# Mutating an antibody against the secretion tube protein Hcp

Hcp is the protein that builds the tube of the bacterial type VI secretion system. The site considered here spans strands, loops and a helical stretch, mixing nonpolar patches with acidic and basic side chains.

Target sequence: MAVDMFLQIEGIAGDSTDSKHAKWIEILSYTHSIVQSSGGAASAQGTHAGGRADFSDFSLVKRLDSSSPTLIKFVCDAKPIPTITFELCRAMGEKTCFMKYILVDSIISSYRPSGHSQGEDMVPLEELSFRFGDIKFEYTPTDPRSGGKSGPAIKSGWSTIENKPL

Starting antibody Fv: VH: EVQLVQSGAEVKKPGESLKISCKGSGYTDTDFTIAWVRQMPGKGLEWMGMIYTHSSVTRYSPSFQGQVTISADKSITTAYLQWSSLKASDTAMYYCARRGDGRIFTFDYWGQGTLVTVSS VL: DIVMTQTPLSSPVTLGQPASISCRSSQSLDENFIQYYISWLQQRPGQPPRLLIYKISNRYSGVPDRFSGSGAGTDFTLKISRVEAEDVGVYYCMQRNYDSLTFGGGTKVEIK

The two are predicted to dock like this:
Amino acid sequence: MAVDMFLQIEGIAGDSTDSKHAKWIEILSYTHSIVQSSGGAASAQGTHAGGRADFSDFSLVKRLDSSSPTLIKFVCDAKPIPTITFELCRAMGEKTCFMKYILVDSIISSYRPSGHSQGEDMVPLEELSFRFGDIKFEYTPTDPRSGGKSGPAIKSGWSTIENKPL
Amino acid sequence: EVQLVQSGAEVKKPGESLKISCKGSGYTDTDFTIAWVRQMPGKGLEWMGMIYTHSSVTRYSPSFQGQVTISADKSITTAYLQWSSLKASDTAMYYCARRGDGRIFTFDYWGQGTLVTVSS
Amino acid sequence: DIVMTQTPLSSPVTLGQPASISCRSSQSLDENFIQYYISWLQQRPGQPPRLLIYKISNRYSGVPDRFSGSGAGTDFTLKISRVEAEDVGVYYCMQRNYDSLTFGGGTKVEIK
Repeated sequence: MAVDMFLQIEGIAGDSTDSKHAKWIEILSYTHSIVQSSGGAASAQGTHAGGRADFSDFSLVKRLDSSSPTLIKFVCDAKPIPTITFELCRAMGEKTCFMKYILVDSIISSYRPSGHSQGEDMVPLEELSFRFGDIKFEYTPTDPRSGGKSGPAIKSGWSTIENKPL
Repeated sequence: EVQLVQSGAEVKKPGESLKISCKGSGYTDTDFTIAWVRQMPGKGLEWMGMIYTHSSVTRYSPSFQGQVTISADKSITTAYLQWSSLKASDTAMYYCARRGDGRIFTFDYWGQGTLVTVSS
Repeated sequence: DIVMTQTPLSSPVTLGQPASISCRSSQSLDENFIQYYISWLQQRPGQPPRLLIYKISNRYSGVPDRFSGSGAGTDFTLKISRVEAEDVGVYYCMQRNYDSLTFGGGTKVEIK
């Protein structure tokens, strides 16, 4: 099943022409990790010490587009961004967006453009990372045959600043 | 301290053009987000649109799309609301509001208002 | 578009008594963290609006602790624990998303 990926950053327009994501930023790939660190010695009462969840920056790969000059400025300024929405959608059928990430109180932590001078007709790729205060996850079950919604959304979230559930 | 000072009251006739201003001071950053809000006599608040100067993006309420023009001049920290042809129904108080720089993420600074009166 | 419906339209209150103002959205605001953009404004007679509460329940700088906000989903509330004469005015809830800003219809608080 092919997946389309779209990113919305408040006040920043991309080049998407998707009917449900007009002017969003089209995304080619993403990576993110959450690791429970249980460092430190076991407690004197014989229980292991609870760790803190380590969240990687949320990293994406996109093509150079209309958003790129503003993204550069935001990195340089460390500009706070209230909300970033990232959606994974089925490319076919009812085109349901089955996964949504919402990043709250974020900055752009890195921007890495790349390209080469060969005679190939390729749009340069860019790597973009966000450091966020809160993250919310939303999964919507879909019917594999139709790609349509097959159940209610399942939600979870975490505050990295307060180290607690949302 | 952030302050928003709007241009003075206007008395106009139908069909005339008008441009009112909202000048900010106390900004630490010349990029800003300004919203324009209408309040008709004895009525509530209506959002007209907003401008993000960092990306040159303007958003309009559907009710005001094509009815007004929102613009800004970053060099003097000023936003504008403009009509090409005023109607009597444009008689109202007009407020500008600015989003603060911190983690509040909402419009915490409001101008004093500009009263626009359109009558023959 | 999200519609914000405020009740009551008018709230006459005896000095020192509590007031409670409701704001109901046409859609759940939990879906995209839109509730983080729920705010409350006060407009005293003849004055511009001013921010009282942001992010549902946080008091803005200089706002007395008699003002409190709460809510989730579709239902949000502003409470004034003991109304004072200076609290007379119109109160608006305000919801913001990426491409719009929406106000409730307003609630007039007045002393009876």

All structures and binding outcomes here come from computation, not experiment. The prefixes H: and L: mark the antibody's heavy and light chains, each numbered sequentially, while unprefixed residues belong to Hcp. Each candidate is made from, and compared with, the template, meaning the best design so far.

## H:H54Y and H:F105A

Q: What happens when H:H54Y in CDR-H2 is combined with H:F105A in CDR-H3?

A: The result is a large predicted loss. In the template, H:His54 rests against Gly11 and Phe74, while H:Phe105 covers Pro80, Ile81, Pro82 and Asp105. The candidate cannot be placed reliably on Hcp, and this pair alone cannot show which mutation is responsible.

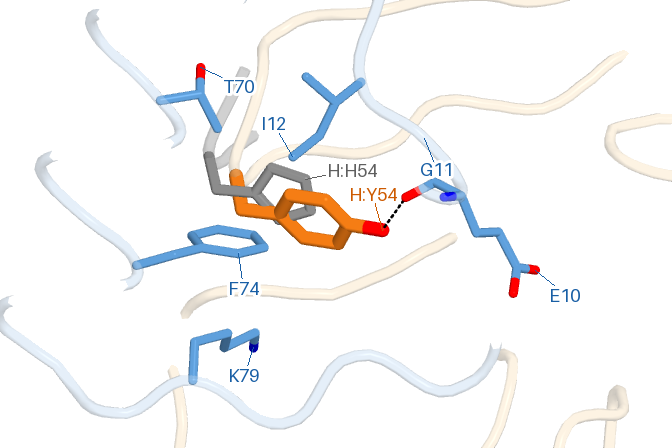
H:H54Y near Gly11 and Phe74, with the old side chain gray, the new one orange and target residues blue. Here and below, any dashes link polar atoms that lie close in one sampled model; the text goes by what most predictions agree on, which may be fewer bonds.

## H:F105A

Q: What does H:F105A do alone?

A: The modelled interface deteriorates sharply, leaving no dependable binding geometry. Alanine's methyl group probably cannot replace a ring lying across the nonpolar stretch from Pro80 to Pro82.

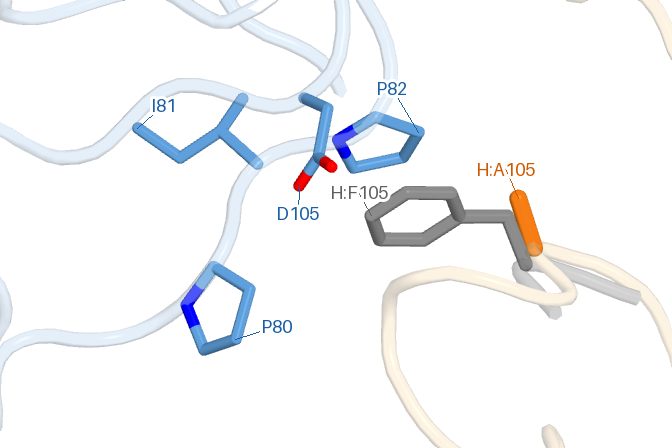
H:F105A overlaid on the template's pose, beside Pro80, Ile81 and Pro82.

## H:V57Q and L:Y36W

Q: How does H:V57Q in CDR-H2 fare alongside L:Y36W in CDR-L1?

A: The pair is predicted to be damaging. H:Val57 only grazes Gly11 and Ala13, whereas L:Tyr36 contacts Val104 and hydrogen-bonds to Asp134. Tryptophan is bulkier and lacks the hydroxyl, but the new contacts are uncertain and either mutation could be responsible.

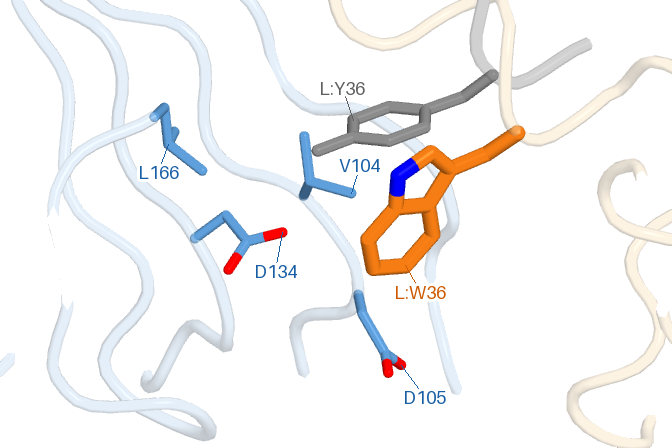
L:Y36W near Val104 and Asp134.

## H:F105R

Q: What follows when H:F105R puts a positive charge near Asp105?

A: It is expected to reduce affinity greatly. No trustworthy arrangement emerges. Although arginine could in principle pair with Asp105, this result and the alanine result suggest that covering Pro80, Ile81 and Pro82 takes a large nonpolar group.

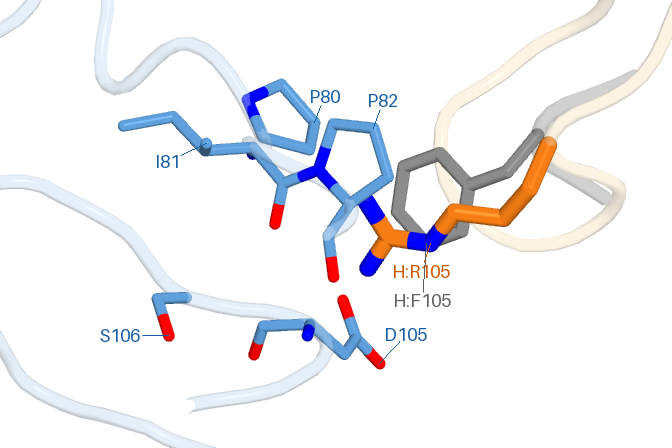
H:F105R overlaid on the template's pose, beside Pro80, Pro82 and Asp105.

## H:Y52N

Q: What is the effect of H:Y52N, which trades a CDR-H2 ring for an amide?

A: A large loss is predicted. H:Tyr52 lies against Glu10 and Gly11 and hydrogen-bonds to Glu10. Asparagine can also donate hydrogen bonds but may be too short here, although its placement is unresolved.

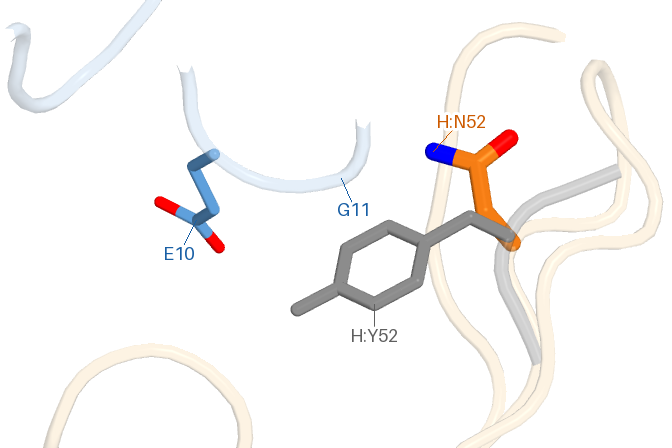
H:Y52N overlaid on the template's pose, beside Glu10 and Gly11.

## L:Y98V

Q: How does the interface respond to L:Y98V in CDR-L3?

A: The modelled interface improves, and this candidate becomes the template. Tyrosine touches Gln8, Glu10 and Thr83, and valine keeps the contacts with Glu10 and Thr83. Elsewhere, H:Arg99 loses its salt bridge to Glu10. These changes do not explain the gain.

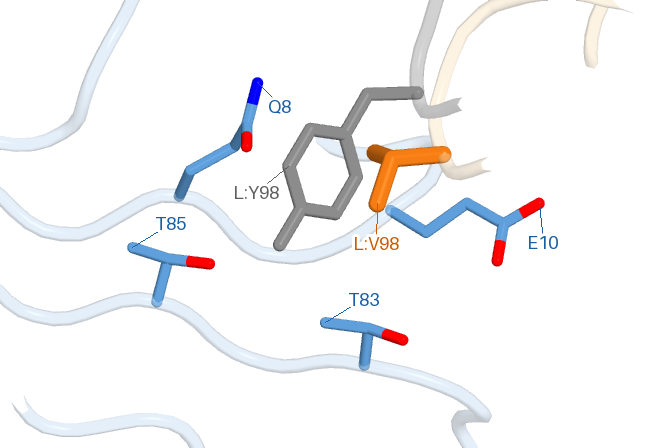
L:Y98V near Gln8, Glu10 and Thr83.

## H:H54Y and H:F105R

Q: What do H:H54Y and H:F105R do together on this template?

A: They are predicted to be severely damaging. In the template, H:His54 now touches Thr70 and H:Phe105 still covers the proline stretch, but the candidate has no reliable placement. Since H:F105R alone brings a large loss, it is the likely cause.

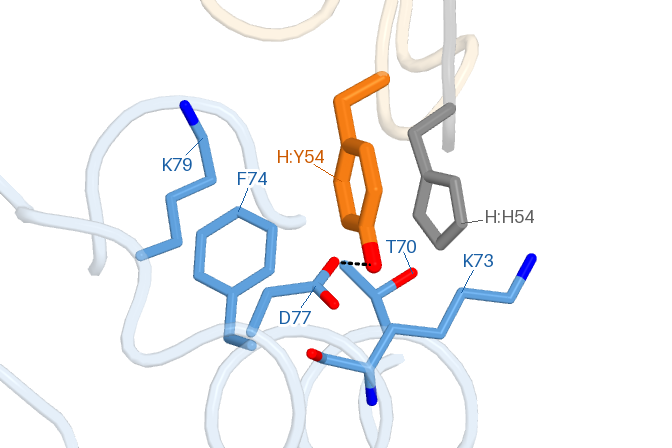
H:H54Y near Thr70, Phe74 and Lys79.

## L:F33Y

Q: What comes of adding a hydroxyl to CDR-L1 through L:F33Y?

A: It is predicted to be tolerated, with no clear change, so the template stays. Phenylalanine lies against Ile102, Val104 and Lys136. Tyrosine meets Thr83 instead, and L:Tyr36 loses its hydrogen bond to Asp134. The contacts leave unclear why this costs so little.

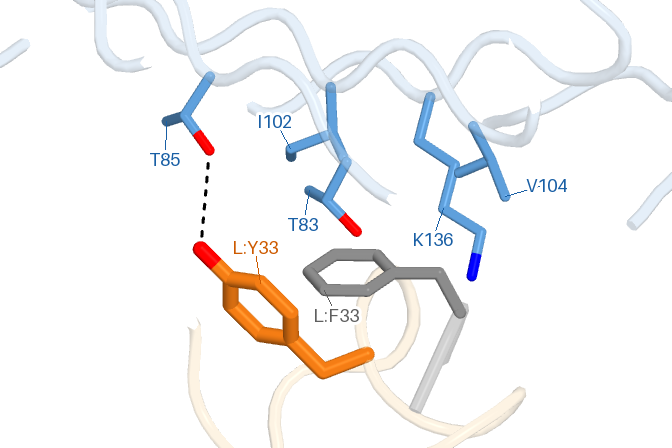
L:F33Y near Thr83, Ile102, Val104 and Lys136.

## L:F33D

Q: And what about an acid at that position, L:F33D?

A: This mutation is expected to reduce affinity. Aspartate keeps the ring's neighbours and adds a salt bridge to Lys136, while L:Asp99 gains a hydrogen bond to Gln8. Stripping water from a charge beside Ile102 and Val104 may cost more than those bonds return, a penalty neither aromatic residue would pay.

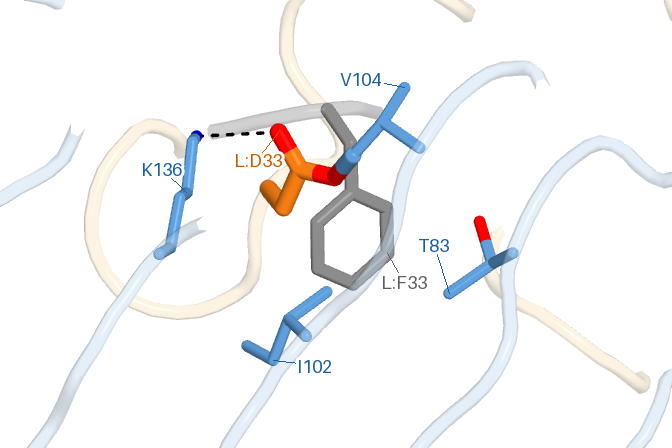
L:F33D near Ile102, Val104 and Lys136.

## L:Y37F

Q: What happens when L:Y37F removes a hydroxyl from CDR-L1?

A: It brings a predicted gain and is carried forward. Tyrosine sits against Pro82 and hydrogen-bonds to Thr83, whereas phenylalanine only brushes both. That bond appears dispensable, though the contacts offer no clear reason for the improvement.

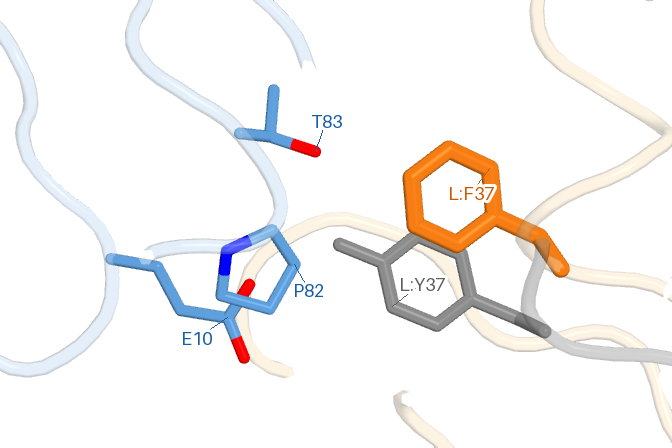
L:Y37F near Pro82 and Thr83.

## H:H54Y

Q: How does H:H54Y fare by itself?

A: It is predicted to be advantageous and joins the template. Histidine at this stage touches Phe74. Tyrosine also reaches Gly11 and Lys79 and hydrogen-bonds to the Glu10 backbone, while H:Asp31 gains a backbone hydrogen bond with Lys79.

These additions may outweigh the contacts lost between H:Val57 and Ala13, L:Tyr36 and Val104, and L:Asp99 and Gly11. The earlier losses involving H:H54Y thus probably stem from replacing H:Phe105.

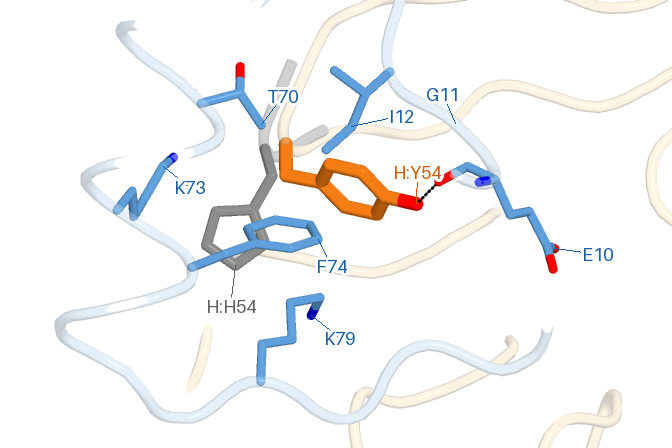
H:H54Y near Glu10, Gly11, Phe74 and Lys79.

## H:R99M and L:R96K

Q: What results from pairing H:R99M in CDR-H3 with L:R96K in CDR-L3?

A: Together they are expected to enhance affinity, and both are kept. H:Arg99 leans on Pro82, while methionine only skims Pro82 and Glu10. L:Lys96 preserves its predecessor's salt bridge to Glu10. Removing a heavy-chain charge that no longer pairs with Glu10 may help, but neither mutation is tested alone.

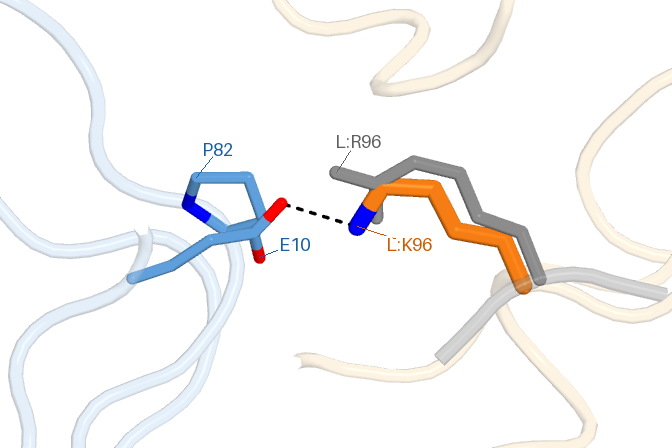
L:R96K near Glu10 and Pro82.

## H:Y54A and L:E31D

Q: What is the effect of shortening side chains with H:Y54A and, in CDR-L1, L:E31D?

A: The modelled interface improves, making this the template. Alanine retains the Phe74 contact but gives up tyrosine's interactions with Glu10, Gly11, Thr70 and Lys79. Where L:Glu31 hardly reaches Lys155, L:Asp31 forms a backbone hydrogen bond with it.

L:Phe33 also gains contact with Lys100, Phe137 and Glu138, while L:Val98 leaves Thr83. A better-seated CDR-L1 could explain the gain, but neither mutation can be credited separately.

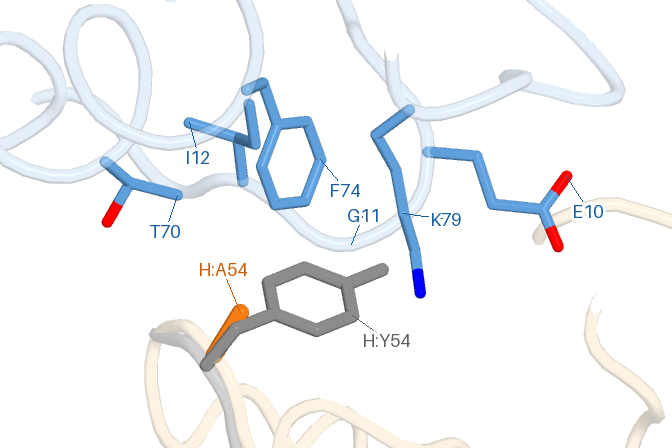
H:Y54A near Glu10, Gly11, Phe74 and Lys79.

## L:K96D

Q: What does the charge reversal L:K96D do?

A: It produces a large predicted loss and is not kept. Lysine forms a salt bridge with Glu10, whereas the aspartate candidate cannot be positioned with confidence. Arginine makes the same bridge, so an acid probably replaces attraction with repulsion.

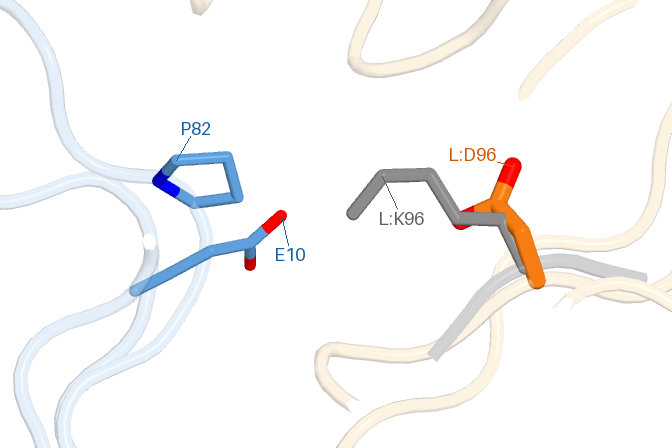
L:K96D overlaid on the template's pose, beside Glu10 and Pro82.

## The resulting design

The best design carries H:H54A, H:R99M, L:E31D, L:Y37F, L:R96K and L:Y98V relative to the start. It shows a large predicted gain overall, and its interface is modelled with confidence.

Final sequence: VH: EVQLVQSGAEVKKPGESLKISCKGSGYTDTDFTIAWVRQMPGKGLEWMGMIYTASSVTRYSPSFQGQVTISADKSITTAYLQWSSLKASDTAMYYCARMGDGRIFTFDYWGQGTLVTVSS VL: DIVMTQTPLSSPVTLGQPASISCRSSQSLDDNFIQYFISWLQQRPGQPPRLLIYKISNRYSGVPDRFSGSGAGTDFTLKISRVEAEDVGVYYCMQKNVDSLTFGGGTKVEIK

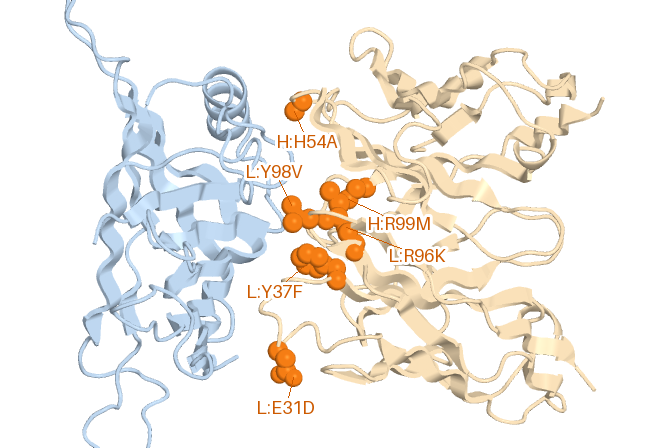
The whole final complex, with Hcp pale blue, the antibody pale orange and side chains that differ from the start as orange spheres.

## What Hcp wants from a binder

The predictions most strongly favor keeping H:Phe105 as a nonpolar ring over Pro80 to Pro82, H:Tyr52 as a hydrogen-bonding ring beside Glu10 and Gly11, and a positive charge at L:96 facing Glu10. Near Ile102, they prefer an aromatic residue at L:33.

The final model also retains salt bridges from H:Asp29 to Lys79, H:Asp31 to Lys73 and H:Arg103 to Asp105, although no candidate tests them. Valine is favored at L:98 and phenylalanine at L:37, while H:54 accommodates tyrosine or, alongside L:Asp31, alanine.

The predictions argue against shrinking H:Tyr52, shrinking or charging H:Phe105, and placing an acid at L:33 or L:96. An extra polar bond does not guarantee a predicted gain, especially when it puts a charge against nonpolar surface.